# Tuning a minibinder against a LytTR family regulator

The target, a LytTR family transcriptional regulator from Spirosoma (possibly one domain of it): MTSASAPNAIKLPSISDPVAIDFITYLEGYGNYTRVYQQAKSTPLVISQTLKWFEDQLPAFIRTHKSMMVNPSYVATISQGDDARTIRLKLVDGSWISVSRRRADLVRGKLTTLRR

The starting 94-residue minibinder: GEEDDEDDEEFNEFNKELQDLMLKIIEEDPELKAVGKEKLAEEGLEEMVKISERARRLKRRNRRRFRRKKRKIIRAARRQLRRVLRARVRRARQ

Backbone model:
Amino acid sequence: MTSASAPNAIKLPSISDPVAIDFITYLEGYGNYTRVYQQAKSTPLVISQTLKWFEDQLPAFIRTHKSMMVNPSYVATISQGDDARTIRLKLVDGSWISVSRRRADLVRGKLTTLRR
Amino acid sequence: GEEDDEDDEEFNEFNKELQDLMLKIIEEDPELKAVGKEKLAEEGLEEMVKISERARRLKRRNRRRFRRKKRKIIRAARRQLRRVLRARVRRARQ
């Protein structure tokens, strides 16, 4: 079976095969490396690129925090704390994703728009 | 302010070399290979970050010295990464 359009995949340093973008659930910056989490995999890929680099490569993803970026397709709920800017996201796999206060309104807006 | 693209690329290449070194250590050691690259990459990440942060501080102070020293840094990292990874595997087998 041959794809009629460009594959939805990203080539990452030190990883032989391109990684399917649809299977990436979220990314976490850690020092000068980025953890790339994938659906149904318990261990993330460790990539020698910054979260900023990934933000440029994955425009459909949402930067929620200085060290977190999420695939909106995997967000199940937006959980609000005691005030409007204290939010976090729960992914369909149960992971919790931090949202910085300064990005709370933007993140909420983007997710609301994408939901419908 | 970000540094120019050439500086970012050089440091990204250093960090890629560091990661490739760790993956090579895992591949070349039967005990580590049996555990797998994905699990051991996560186990070694803390140590890679420590090495990378020291190298970044050196690069910020003196780019020429960083360029001169980076081979020595990688050589020293080999022994340390191997030691850390082997210790993690042996601890898990107890």

The site centered on the target's strand residues Tyr30, Tyr33, Arg35 and Val46, with Pro13, Ser14, Asn32 and Ser48 in nearby loops. The binder faced it mainly with helices 2 and 4. All structures were computed, and so was every verdict on whether binding rose, fell or held. Each variant was made from, and compared with, the best design so far, called the parent.

(1) Checked in silico, K16H looked like an upgrade. On binder helix 2, Lys16 had rested against target Pro13. His16 lay against Ser48 and Gln49 and hydrogen-bonded to Ser48, including its backbone. The compact polar ring probably suited this loop, although binder Ser52 lost its hydrogen bond to target Asn32. This variant became the parent.

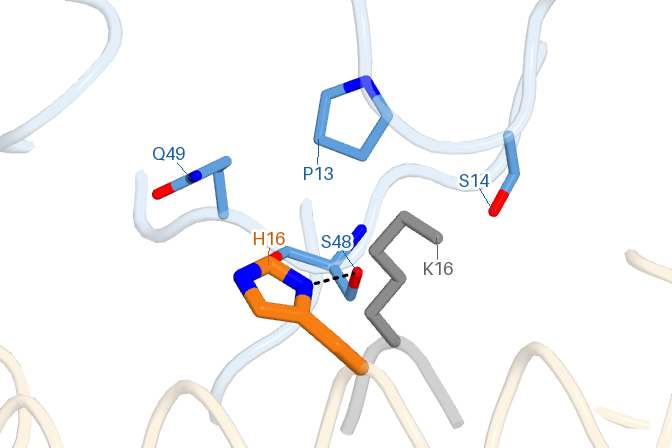
K16H near target Pro13, Ser48 and Gln49, with the old side chain gray, the new one orange and target residues blue. Each close-up shows one of several predicted models, with close polar atoms joined by dashes; a bond that most other predictions lack is treated as absent in the text.

(2) Honestly, the H16K/Q19F/A41S mutant looked like a big step backward, with no reliable docking predicted. Besides undoing the histidine, it replaced binder Gln19, which had hydrogen-bonded to target Ser48 and the Val46 backbone. A phenylalanine side chain cannot make such bonds, a plausible cause. Ser41 also put a polar group where alanine had met Val46.

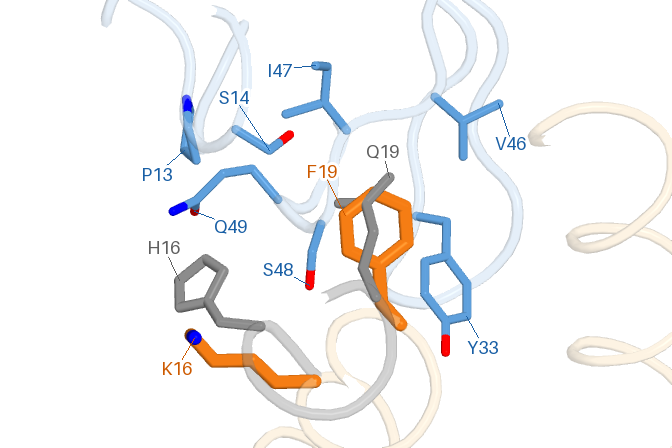
Q19F and H16K near target Pro13, Val46 and Ser48.

(3) Under L18F/E46A/S52A, predicted affinity went sharply down, and the binder's placement became uncertain. Binder Glu46, on helix 4, had lain against target Tyr30 and hydrogen-bonded to it, which alanine's methyl could not reproduce. Leu18 and Ser52 had only grazed target Tyr33 and Asn32, but neither swap could be cleared of blame.

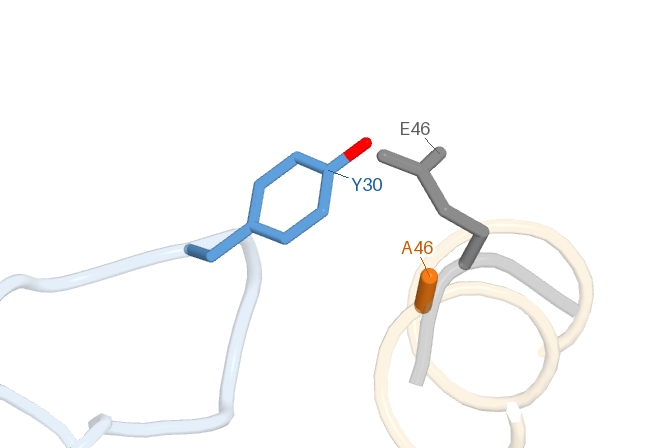
E46A beside target Tyr30, overlaid on the parent's pose.

(4) E2Y/F11W/M48Y yielded a binder predicted to grip far less firmly than the parent, with no trustworthy complex. Binder Phe11 and Met48 had sat against target Asn32 and Tyr33, and larger rings may have crowded those spots. The variant also removed the salt bridge between binder Glu2 and target Lys66.

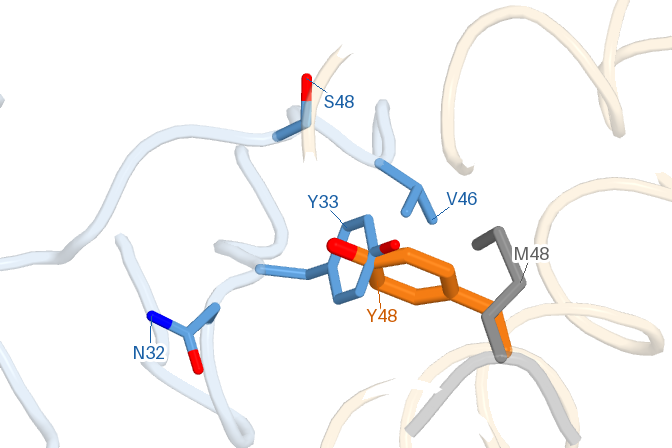
M48Y near target Asn32 and Tyr33, overlaid on the parent's pose.

(5) Owing to L18E/L23V/S52Q, the modelled complex weakened greatly and lost its defined arrangement. The original residues had merely brushed target Tyr33, Ser14 and Asn32, respectively, so the contacts explained little. Perhaps the two leucines helped hold the binder's own helices together.

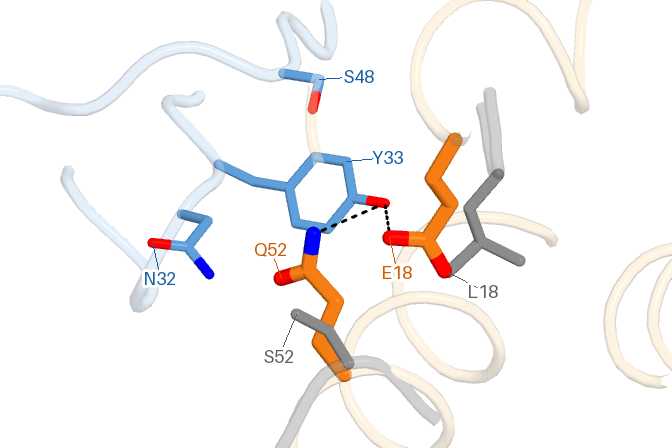
S52Q and L18E near target Asn32 and Tyr33.

(6) Checked in silico, E38A/L45G/S52P looked like a severe downgrade, without a dependable pose. Binder Leu45 had nestled among target Tyr30, Tyr33, Arg35 and Val46, and glycine left nothing to fill that space. Glycine and proline also tend to destabilize helices, so helix 4 itself may have suffered. Ala38, meanwhile, shortened a side chain that had reached the target's own Leu45.

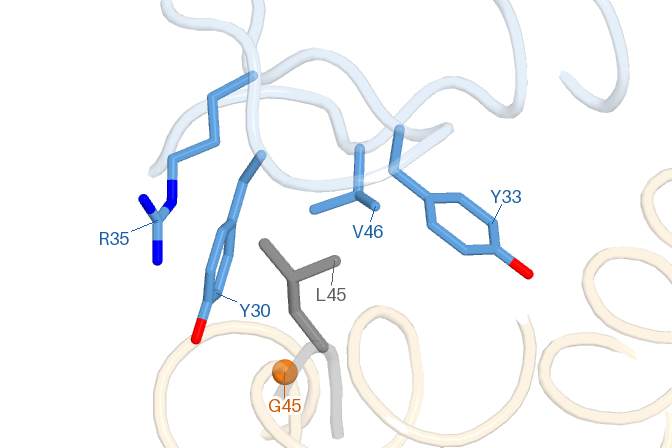
L45G among target Tyr30, Tyr33, Arg35 and Val46, overlaid on the parent's pose.

(7) Honestly, the E2Q mutant looked like a wash in the prediction. Neutral Gln2 gave up the salt bridge to target Lys66 and found no lasting replacement. That pairing, near the start of binder helix 1, apparently contributed little. The parent stayed.

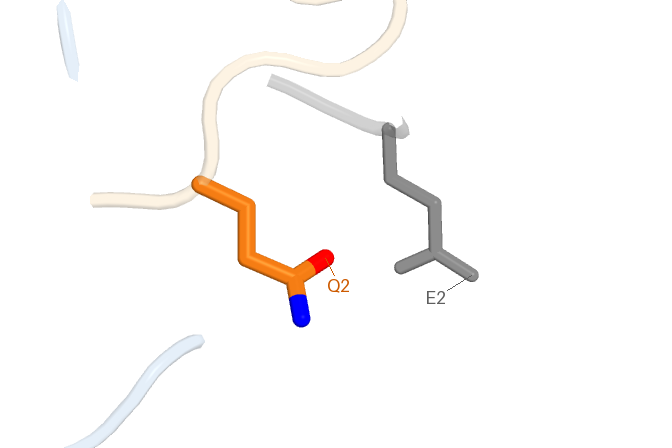
E2Q, with the old binder overlaid on the new pose and no target residue close enough to draw.

(8) Under D7H/E42L/M48L, predicted affinity went up. Binder Glu42 had formed a salt bridge with target Arg35 and touched Pro44, whereas Leu42 settled against Pro44 and Val46, a nonpolar patch that plausibly suited it. Leu48 kept methionine's contact with target Tyr33. Position 7 let go of target Lys52, and binder Ala41 drew back from Val46. All three swaps entered the new parent, with no way yet to divide the credit.

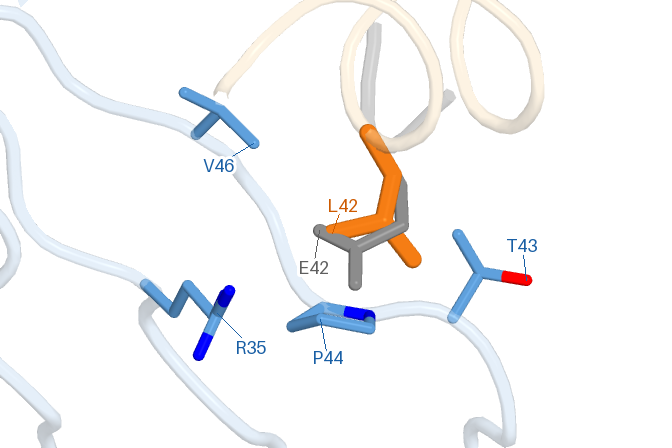
E42L near target Arg35, Pro44 and Val46.

(9) H7D yielded a binder predicted to grip about as firmly as the parent, which was retained. Neither residue at position 7 held a steady target contact, though binder Glu6 now met target Thr50 and Lys52. Reversing the histidine made little difference, suggesting that the previous gain came from one or both new leucines.

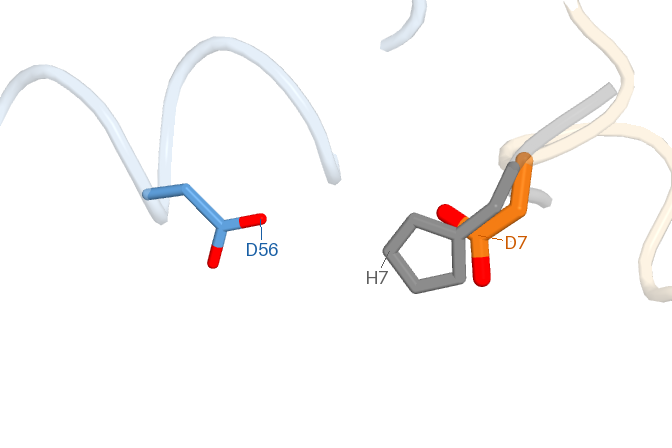
H7D with target Asp56.

(10) Owing to N12R/L18V/L48A, the modelled complex weakened drastically, and no convincing pose emerged. Alanine at binder position 48 probably fell short of target Tyr33, which both methionine and leucine had reached. But Arg12 also added bulk and charge where asparagine had lacked a stable partner, and Val18 was a poorer helix former than leucine.

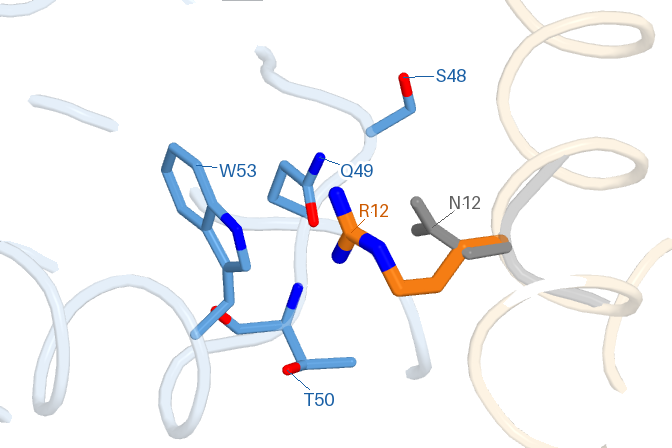
N12R near target Ser48, Gln49, Thr50 and Trp53, overlaid on the parent's pose.

(11) Checked in silico, Q19R/E38Q/E46V looked like a major downgrade, with the docking left unresolved. The binder's two glutamates had made only faint contacts, Glu38 with target Thr43 and Leu45, and Glu46 with Tyr30. Losing Gln19, whose amide fitted against target Val46 and Ser48, was the more obvious suspect, though unproven here.

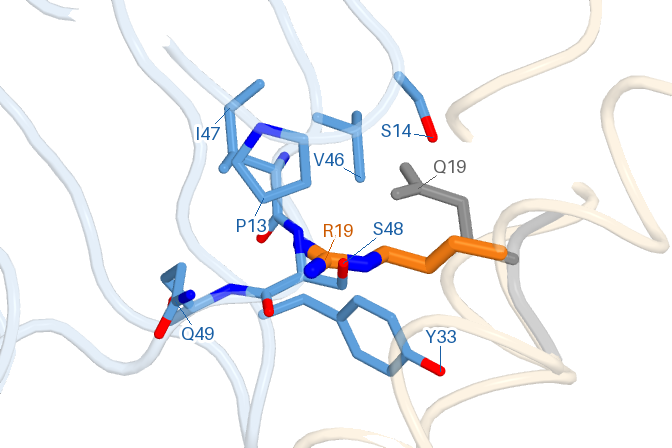
Q19R near target Ser14, Val46 and Ser48, overlaid on the parent's pose.

(12) Honestly, the F11Y mutant looked like a step backward in the model. Binder Tyr11 leaned on target Asn32 just as phenylalanine had, so the contacts did not explain the drop. The extra hydroxyl may have been awkward to accommodate.

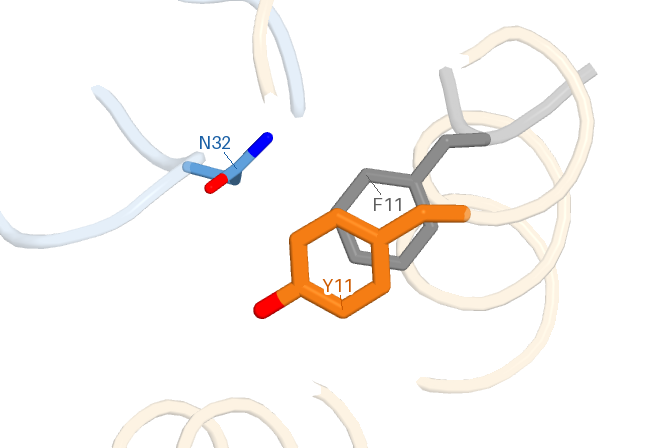
F11Y beside target Asn32.

(13) Under Q19I/K39E/L48D, predicted affinity fell steeply, and the binder could not be placed reliably. Ile19 had no side-chain hydrogen bonds to offer target Val46 and Ser48, while Asp48 put a charge where leucine had covered target Tyr33. Either could have been costly. The charge reversal at binder position 39 affected only a glancing contact with target Thr43.

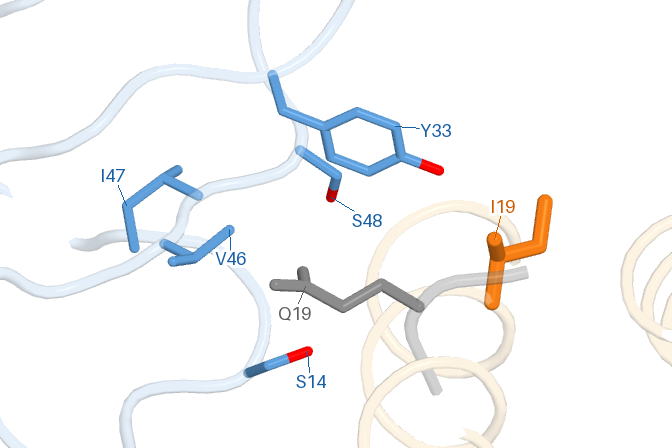
Q19I near target Val46 and Ser48, overlaid on the parent's pose.

(14) F11T/N12V/E46F yielded a binder predicted to grip much less firmly. Thr11 lost the ring's contact with target Asn32, Val12 only skimmed Gln49, and binder Leu45 slipped off Val46. Phe46 did settle against target Tyr30, while binder Ala41 and Ser52 regained contacts with Val46 and Asn32. Those gains evidently did not compensate, and two β-branched residues may also have strained helix 2.

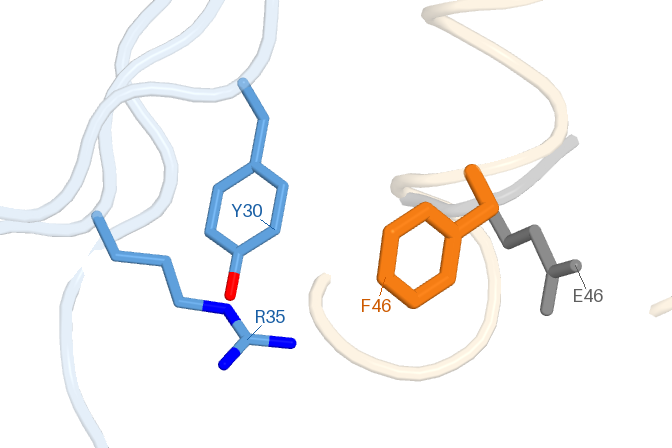
E46F near target Tyr30 and Arg35.

(15) Owing to H7D/D20N/A41L, the modelled complex strengthened. Binder Leu41 pressed against target Val46, which alanine had hardly reached, while Asn20 gave up aspartate's hydrogen bond to Ser14 and Asp7 grazed Lys52. Elsewhere, binder Asn12 and Arg56 gained hydrogen bonds to target Asn32, Glu6 met Lys52, and His16 loosened its hold on Ser48 and Gln49. Fuller nonpolar coverage of Val46 was a plausible explanation, but Leu41 was never tested alone. This variant became the parent.

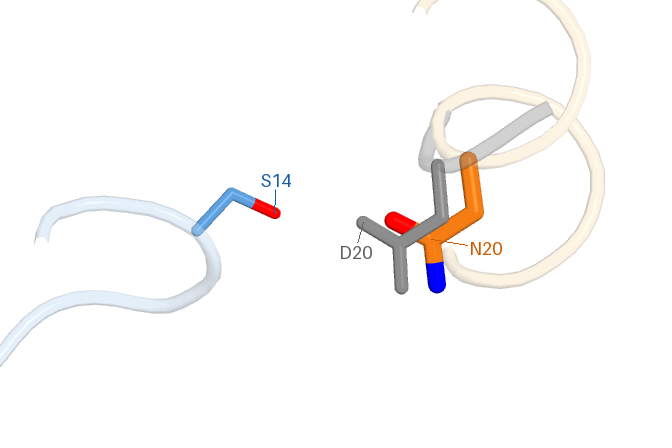
D20N beside target Ser14.

(16) Checked in silico, E38D/E46K/L48S looked like a steep downgrade, with no credible binding arrangement. Small, polar Ser48 on the binder probably left target Tyr33 poorly covered. Lys46 brought a positive charge near target Tyr30 and Arg35, and Asp38 shortened the side chain touching target Leu45. Their separate effects remained unknown.

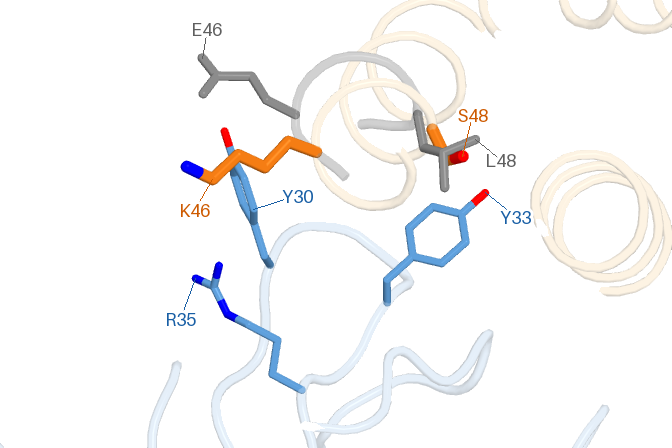
E46K and L48S near target Tyr30, Tyr33 and Arg35, overlaid on the parent's pose.

(17) Honestly, the Q19R mutant looked like a step backward for predicted binding. Binder Arg19 kept the hydrogen bond to the target's Val46 backbone and added one to Ser14, but no longer bonded to Ser48, and binder Asn12 lost its bond to Asn32. This isolated swap suggested that glutamine's length and amide, which both donates and accepts hydrogen bonds, suited the spot better.

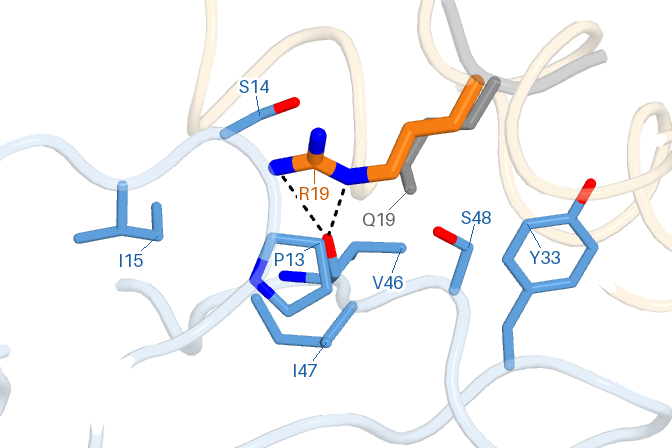
Q19R near target Ser14, Val46 and Ser48.

The best design overall was variant 15, which differed from the start by K16H/D20N/A41L/E42L/M48L. It had a confidently modelled interface and was predicted to bind far better than the starting binder.

Its sequence: GEEDDEDDEEFNEFNHELQNLMLKIIEEDPELKAVGKEKLLLEGLEELVKISERARRLKRRNRRRFRRKKRKIIRAARRQLRRVLRARVRRARQ

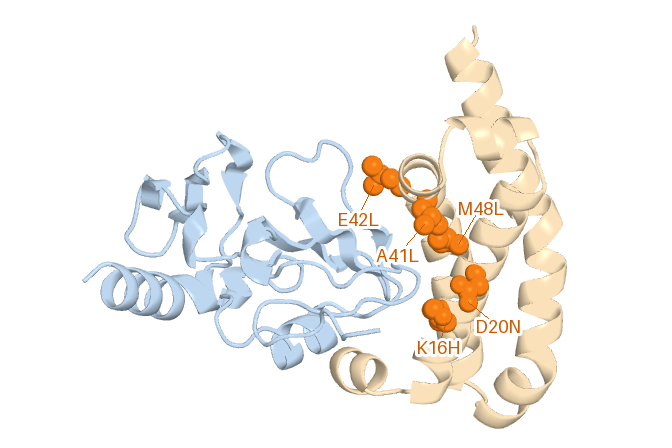
The whole final complex, with the target pale blue, the binder pale orange and side chains that differ from the start as orange spheres.

For this target, the predictions favored a nonpolar face on binder helix 4: Leu45 among target Tyr30, Tyr33, Arg35 and Val46, leucines at 41 and 42 over Val46, leucine or methionine at 48 against Tyr33, and Val49 against Tyr30. On helix 2, they favored His16 and Gln19 hydrogen-bonding to the target around Ser48, with Asn15 against Tyr33 and Phe11 against Asn32. Binder Asn12 and Arg56 also bonded to Asn32, while positions 2 and 7 tolerated the swaps tried alone.

The clearest things to avoid, according to the predictions, were tyrosine at binder position 11 and arginine at 19. Nonpolar residues at 19, small, charged or aromatic ones at 48, helix breakers at 45 and 52, and replacements for Leu18 or Glu46 also fared badly, though only in combinations that left the individual culprits uncertain.